Scientist: A loop tryptophan followed by three glycines marks this site on a phosphoesterase from Candidatus Helarchaeota archaeon.

The target is: MILLVIGDFHIPDREKEIPFEIMQKIQNSKFDLILCTGDLTDPEIFNRLQSIAPVKNVIGNMDYYFGSREFPRSILVELDKYRIGLIHGTGIRPRGSPEQLAKIAYKMRVDILISGHTHAQSVRLHNHILLLNPGSATGSWGGGPSTGIPSFQILSEINNKLKISSTFLKSGRLSSQINIFNLETRELE

The starting 63-residue minibinder is: SIEEKTEKKIKQFLQLAKEYKRLFKFMVKKGFSKEEILEIAKNAVDDAEEFLEEIKKLVKKLQ

This is the structural model for those sequences.
Amino acid sequence: MILLVIGDFHIPDREKEIPFEIMQKIQNSKFDLILCTGDLTDPEIFNRLQSIAPVKNVIGNMDYYFGSREFPRSILVELDKYRIGLIHGTGIRPRGSPEQLAKIAYKMRVDILISGHTHAQSVRLHNHILLLNPGSATGSWGGGPSTGIPSFQILSEINNKLKISSTFLKSGRLSSQINIFNLETRELE
Amino acid sequence: SIEEKTEKKIKQFLQLAKEYKRLFKFMVKKGFSKEEILEIAKNAVDDAEEFLEEIKKLVKKLQ
């Protein structure tokens, strides 16, 4: 199982297009599923992702403009040994609060919660719950914690471990940071 | 520079307001419920407050 985690494009209002290096990387990769955190906001972005792999997308705070009532606020992905929650992160204050995200993850009964909204890529462990944020695929500006760095994540399951590859585009180059989540112990190694 | 960062943040704040204005106009036209519109309005206020705090910090550095 190989999952792409991506979102916060903000096309066309804030950014014109997905960076070439990112689009080339994801088009040349094979994914079983794409988990999109929303804020597209052009519906054509969904179509482009869908051409790569099946997409599960949640509604972002700016997506209502394009009639996005058809996207849910949250999605539950049930896998053999763990459960993933997918939300955008709208209404969380302070923006991206790990405590509030963990509370949501607990209520959803998930081991992993994926959220966006902050435009700041992260991997955090909070009381045995893995909190993932792919950041902004375009490096779009945002509030407080936003980085301006285009980014996404890839999840690969190998035995009882989940490899999280956090990829970002800086100075024209893609780089990756790797984390390993142990699915038995629920710890980051 | 602080001046360039301040101008950039103000431009972002104005664009944010423009985006929410279009969103509210669309939601009213399409008959979204008062509860749905209120939720988005609260998010708009939260976003605006955060951007204003950032602008205030930058203005302080100009002094």

Colleague: That tryptophan is the target's W141, and two binder helices lie across the site. All structures and binding outcomes here are computed predictions, not measurements.

Scientist: Round one is E19Y+L23P, in the binder's first helix. E19 forms a salt bridge with target R14 beside D13, and L23 rests against target Y64 and Y65. How does binding change?

Colleague: Predicted binding erodes severely, and no reliable bound arrangement emerges. Proline probably disrupts the helix, though removing the salt bridge may also matter.

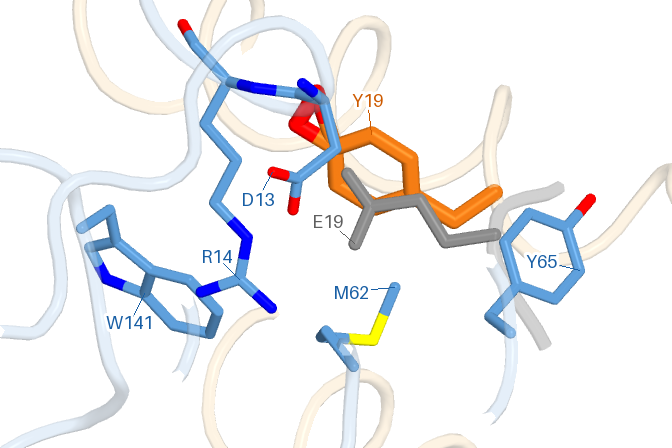
E19Y near target D13, R14, M62, Y65 and W141, with the old side chain gray, the new one orange and target residues blue. In every panel, a dashed line is a polar contact in that particular model; the discussion ignores those that don't recur across predictions.

Scientist: Where does Q15K+E50L land? Q15 touches target W141, while E50, in the second helix, pairs with target R95 and contacts G143 and G144.

Colleague: Below the start, as modelled. K15 hydrogen-bonds to target R14's backbone. L50 touches target R95 and G143 but cannot balance the arginine's charge, a plausible cost.

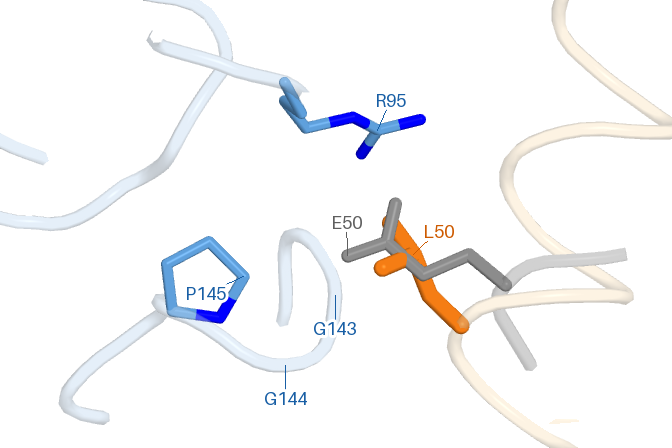
E50L beside target R95, G143, G144 and P145.

Scientist: Does E19V+E49K damage binding? E19 pairs with target R14, and E49 has no steady partner.

Colleague: It does; predicted binding suffers badly. V19 only touches target D13, K49 finds no partner, and binder R22 loses its salt bridge to D13. The lost charge pairs may explain it.

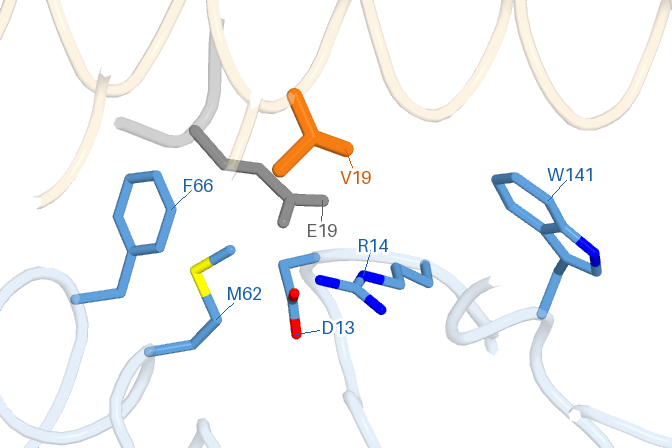
E19V beside target D13, R14 and M62.

Scientist: What does R22N+E49W+F51Y do? R22 contacts target D13 and Y65, E49 is free, and F51 lies along target W141, G142 and G143.

Colleague: It erodes predicted binding. W49 reaches target R93 and Y51 adds a hydrogen bond to target G143's backbone, but N22 merely grazes Y65. Perhaps the gains cannot repay the missing D13 bridge.

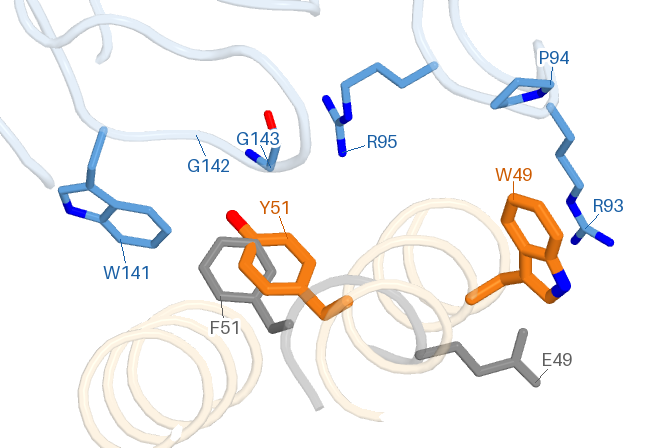
F51Y and E49W near target R93, R95, W141 and G143.

Scientist: Where does R22Y+L23I+E54S fall? R22 bridges to target D13, L23 meets target Y64 and Y65, and E54 hydrogen-bonds to target G144's backbone.

Colleague: On par in the predictions, so the start remains the working design. Y22 leans on target Y65, I23 meets target M62, and S54 loses contact. The D13 bridge and G144 bond appear dispensable in this combination.

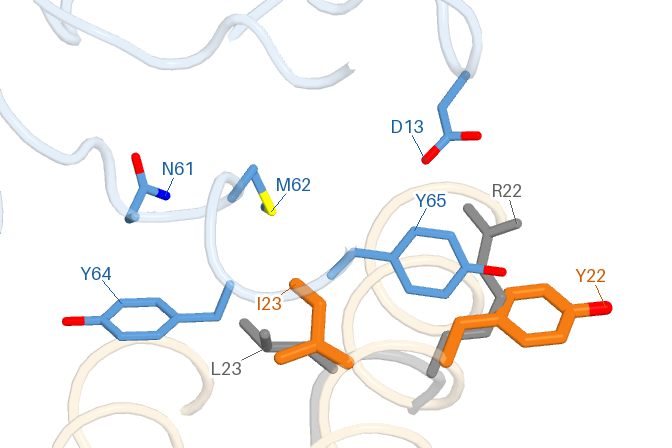
L23I and R22Y near target D13, M62, Y64 and Y65.

Scientist: Is L23I+N43I harmful? L23 sits against those two tyrosines, while N43, in the second helix, just brushes target T90 and G91.

Colleague: It isn't; predicted binding improves, and this becomes the working design. I23 touches target M62 and both tyrosines, and I43 settles against T90. Binder L16 and E19 also reach M62. Better nonpolar packing is a likely reason, though neither change is isolated.

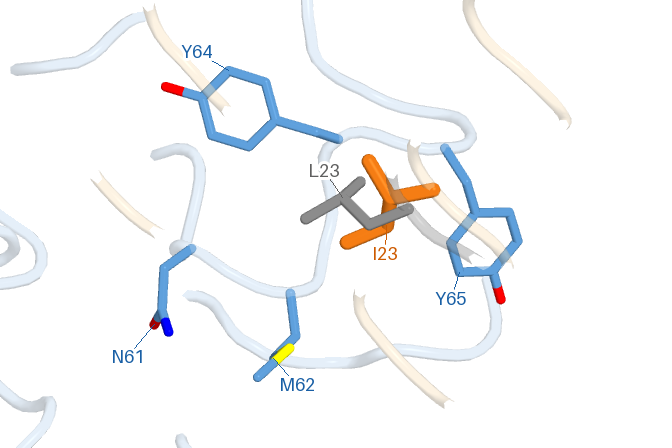
L23I among target N61, M62, Y64 and Y65.

Scientist: How does Q12Y+D47H+F51E affect binding? Q12 and F51 touch the target's tryptophan loop, and D47 bonds to target N61 and pairs with R95.

Colleague: It sharply erodes predicted binding. Y12 spreads along the loop, H47 hydrogen-bonds to N61 and R95, and E51 leaves the loop to pair with R95. Losing the aromatic ring at 51 may outweigh those contacts.

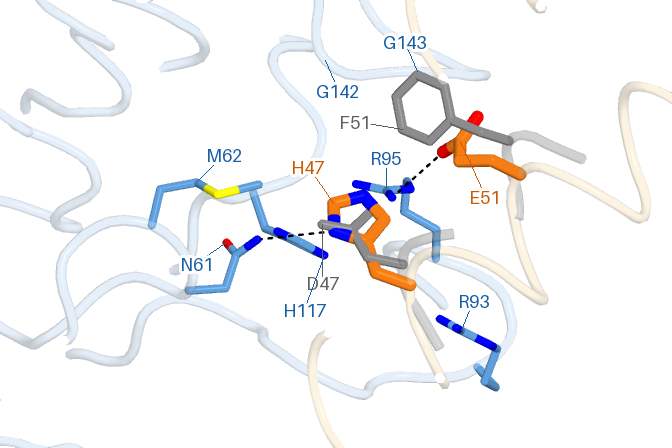
D47H and F51E near target N61, R95, G142 and G143.

Scientist: Where does F26R+V28I+F51W land? F26 touches target Y65, V28 has no steady target contact, and F51 covers target W141 through G143.

Colleague: Above the working design, by prediction, so all three carry forward. R26 and W51 keep the same partners, and I28 has none. Binder M27, K30 and F32 gain contacts with Y65, although R22 and I23 lose theirs. Glycines leave backbone accessible, which may suit tryptophan's broad ring, but the rearrangement around Y65 could matter too.

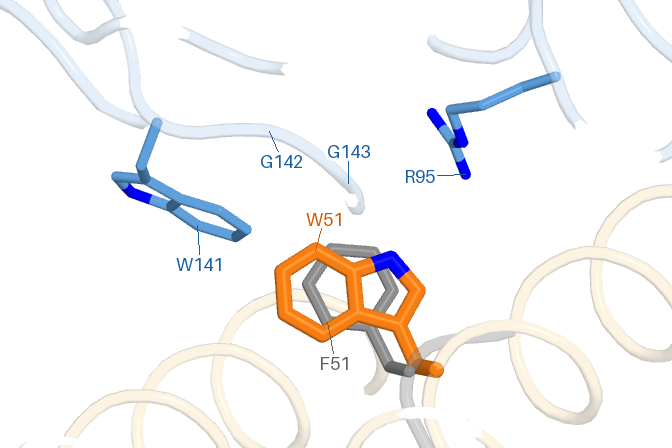
F51W beside target R95, W141, G142 and G143.

Scientist: Does L16F+F32M+E54L hurt? L16 touches target M62, F32 in the binder's connecting loop meets target Y65 and G67, and E54 bonds to target G144.

Colleague: It does; modelled binding suffers greatly. F16 still meets M62, M32 keeps only G67, and L54 touches G144 without a hydrogen bond. Binder E39 and I43 also lose target Y64, suggesting a looser fit around the tyrosines.

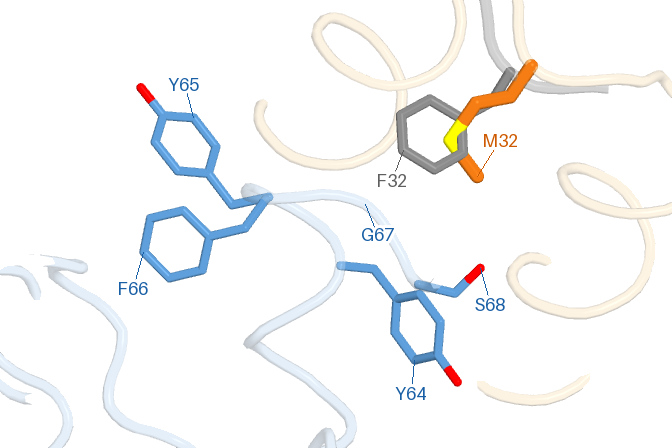
F32M near target Y64, Y65 and G67.

Scientist: What follows from R22A+I23Y+R26N? The old residues contact target D13, M62 and Y65, respectively.

Colleague: Predicted binding drops steeply. A22 touches Y65, Y23 contacts M62 and both target tyrosines, and N26 bonds to Y65's backbone. However, the D13 bridge goes, and binder M27 and K30 lose Y65. The bulky Y23 may shift how the helix sits.

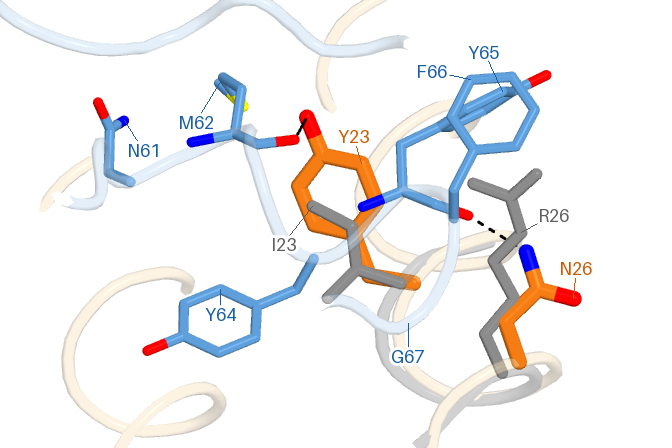
I23Y and R26N near target M62, Y64 and Y65.

Scientist: How does L16W+R26F+I40Y compare with the working design? L16 touches target M62, R26 target Y65, and I40 target Y64.

Colleague: It is predicted to land below it. W16 adds target W141, F26 keeps Y65, and Y40 adds a bond to target N61's backbone. Binder M27 and K30 again lose Y65, so the larger rings may displace useful contacts.

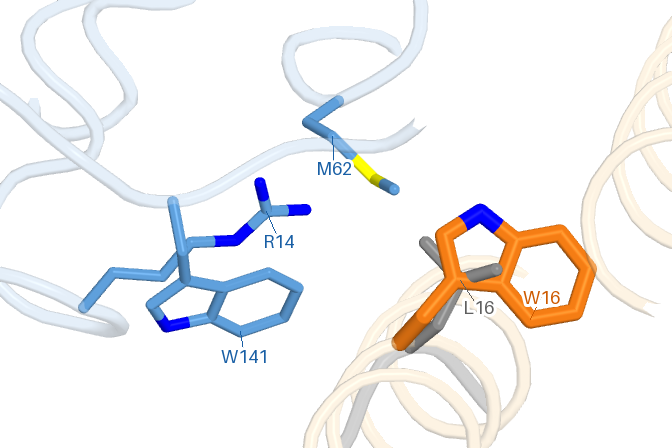
L16W beside target R14, M62 and W141.

Scientist: Does F32W+E39R+E50H damage binding? F32 meets target Y65 and G67, E39 bonds to target Y64 and R73, and E50 touches target R93 and pairs with R95.

Colleague: Yes, computed binding suffers. W32 shifts to target Y64 and R69, R39 puts positive charge beside R73, and H50 touches R95 and G143 without a salt bridge. Removing acids from beside target arginines is a likely cost.

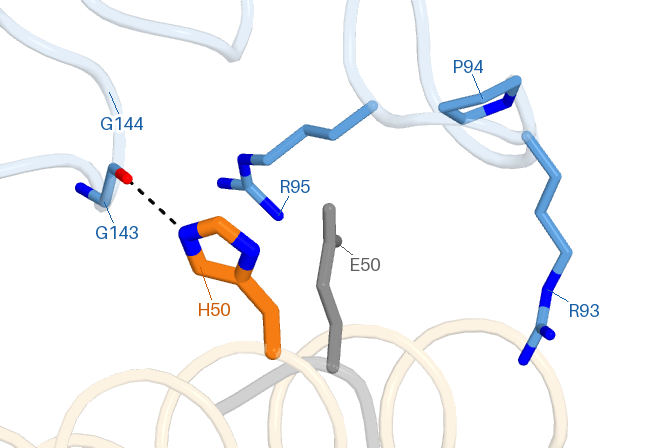
E50H near target R93, R95 and G143.

Scientist: What is the effect of I43S+D47Q+E49Q? I43 rests on target Y64 and T90, D47 bonds to target N61 and R95, and E49 now pairs with target R93.

Colleague: A large loss in predicted binding. S43 scarcely reaches T90, Q47 hydrogen-bonds to R95, and Q49 only skims R93. Neutral amides cannot form salt bridges and serine offers little nonpolar surface, so both losses probably contribute.

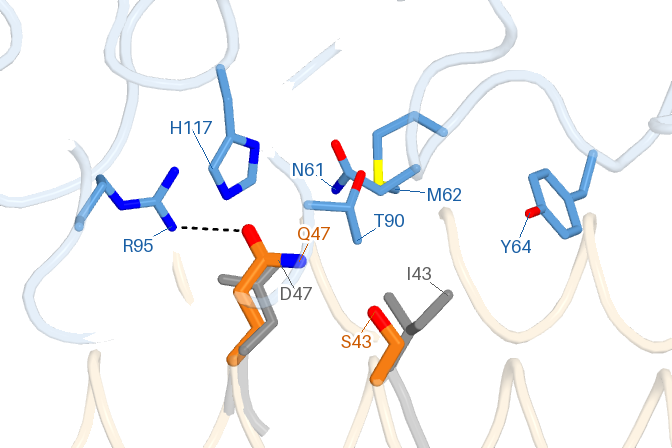
D47Q and I43S near target N61, Y64, T90 and R95.

Scientist: Where does K8R+F24L fall? Neither first-helix residue steadily touches the target.

Colleague: Below the working design, as modelled. Neither replacement makes steady contact either, though binder E50 loses its contact with target R93 and its bond to R95's backbone. The contacts offer no direct explanation.

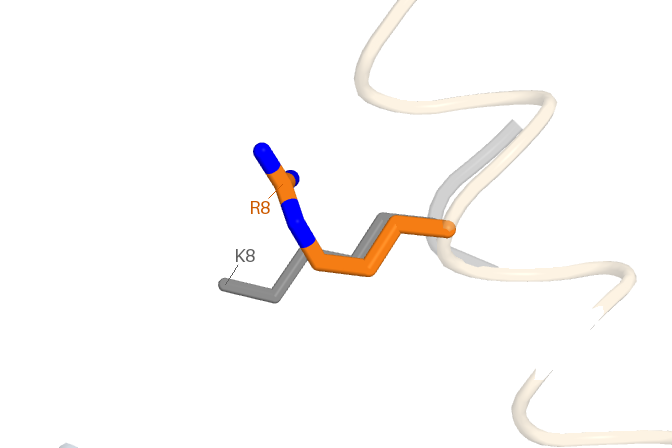
K8R, with no target residue close enough to be drawn.

Scientist: Is I43V+E49D+E50L damaging? I43 touches target Y64 and T90, while E49 and E50 pair with target R93 and R95.

Colleague: It is; predicted binding suffers. V43 meets target N61 and T90, the shorter D49 loses R93, and L50 touches R95 and G143 with no charge to offer. Lost salt bridges are again a plausible cause.

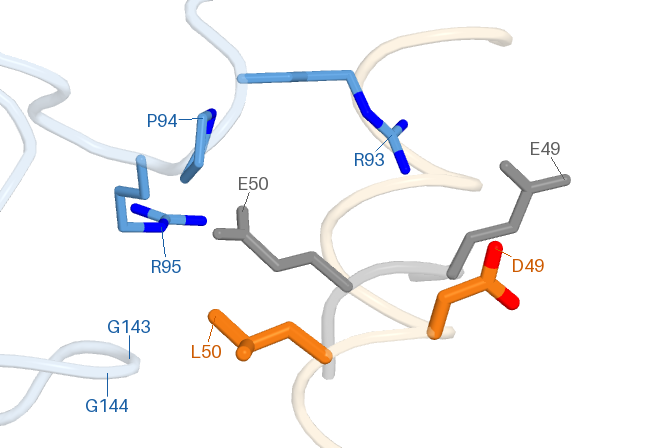
E50L and E49D near target R93, R95 and G143.

Scientist: Which design comes out best overall?

Colleague: The one carrying L23I+F26R+V28I+N43I+F51W, predicted to bind far better than the start, with a confidently modelled interface.

Its sequence is: SIEEKTEKKIKQFLQLAKEYKRIFKRMIKKGFSKEEILEIAKIAVDDAEEWLEEIKKLVKKLQ

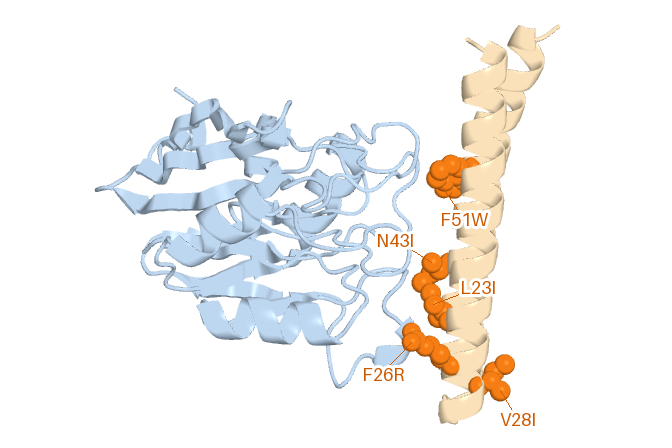
The final complex, with the target pale blue, the binder pale orange and side chains that differ from the start as orange spheres.

Scientist: So what does this target want from a binder?

Colleague: The predictions favor a nonpolar center edged with matching charges. Binder L16, Y20 and I23 cover target M62, while M27, F32, I40 and I43 surround target Y64 and Y65, joined by R26 and K30. An aromatic residue at binder position 51, tryptophan in the best design, lies along the target's W141 loop. Binder acids face target arginines: E19 with R14, E39 with R73, D46 and E49 with R93, and D47 and E50 with R95.

The predictions disfavor removing those acids, putting proline in the first helix, placing serine at 43 or glutamate at 51, and fitting large rings at 16, 23 or 40. Because the changes come in groups, each single-position preference remains an inference.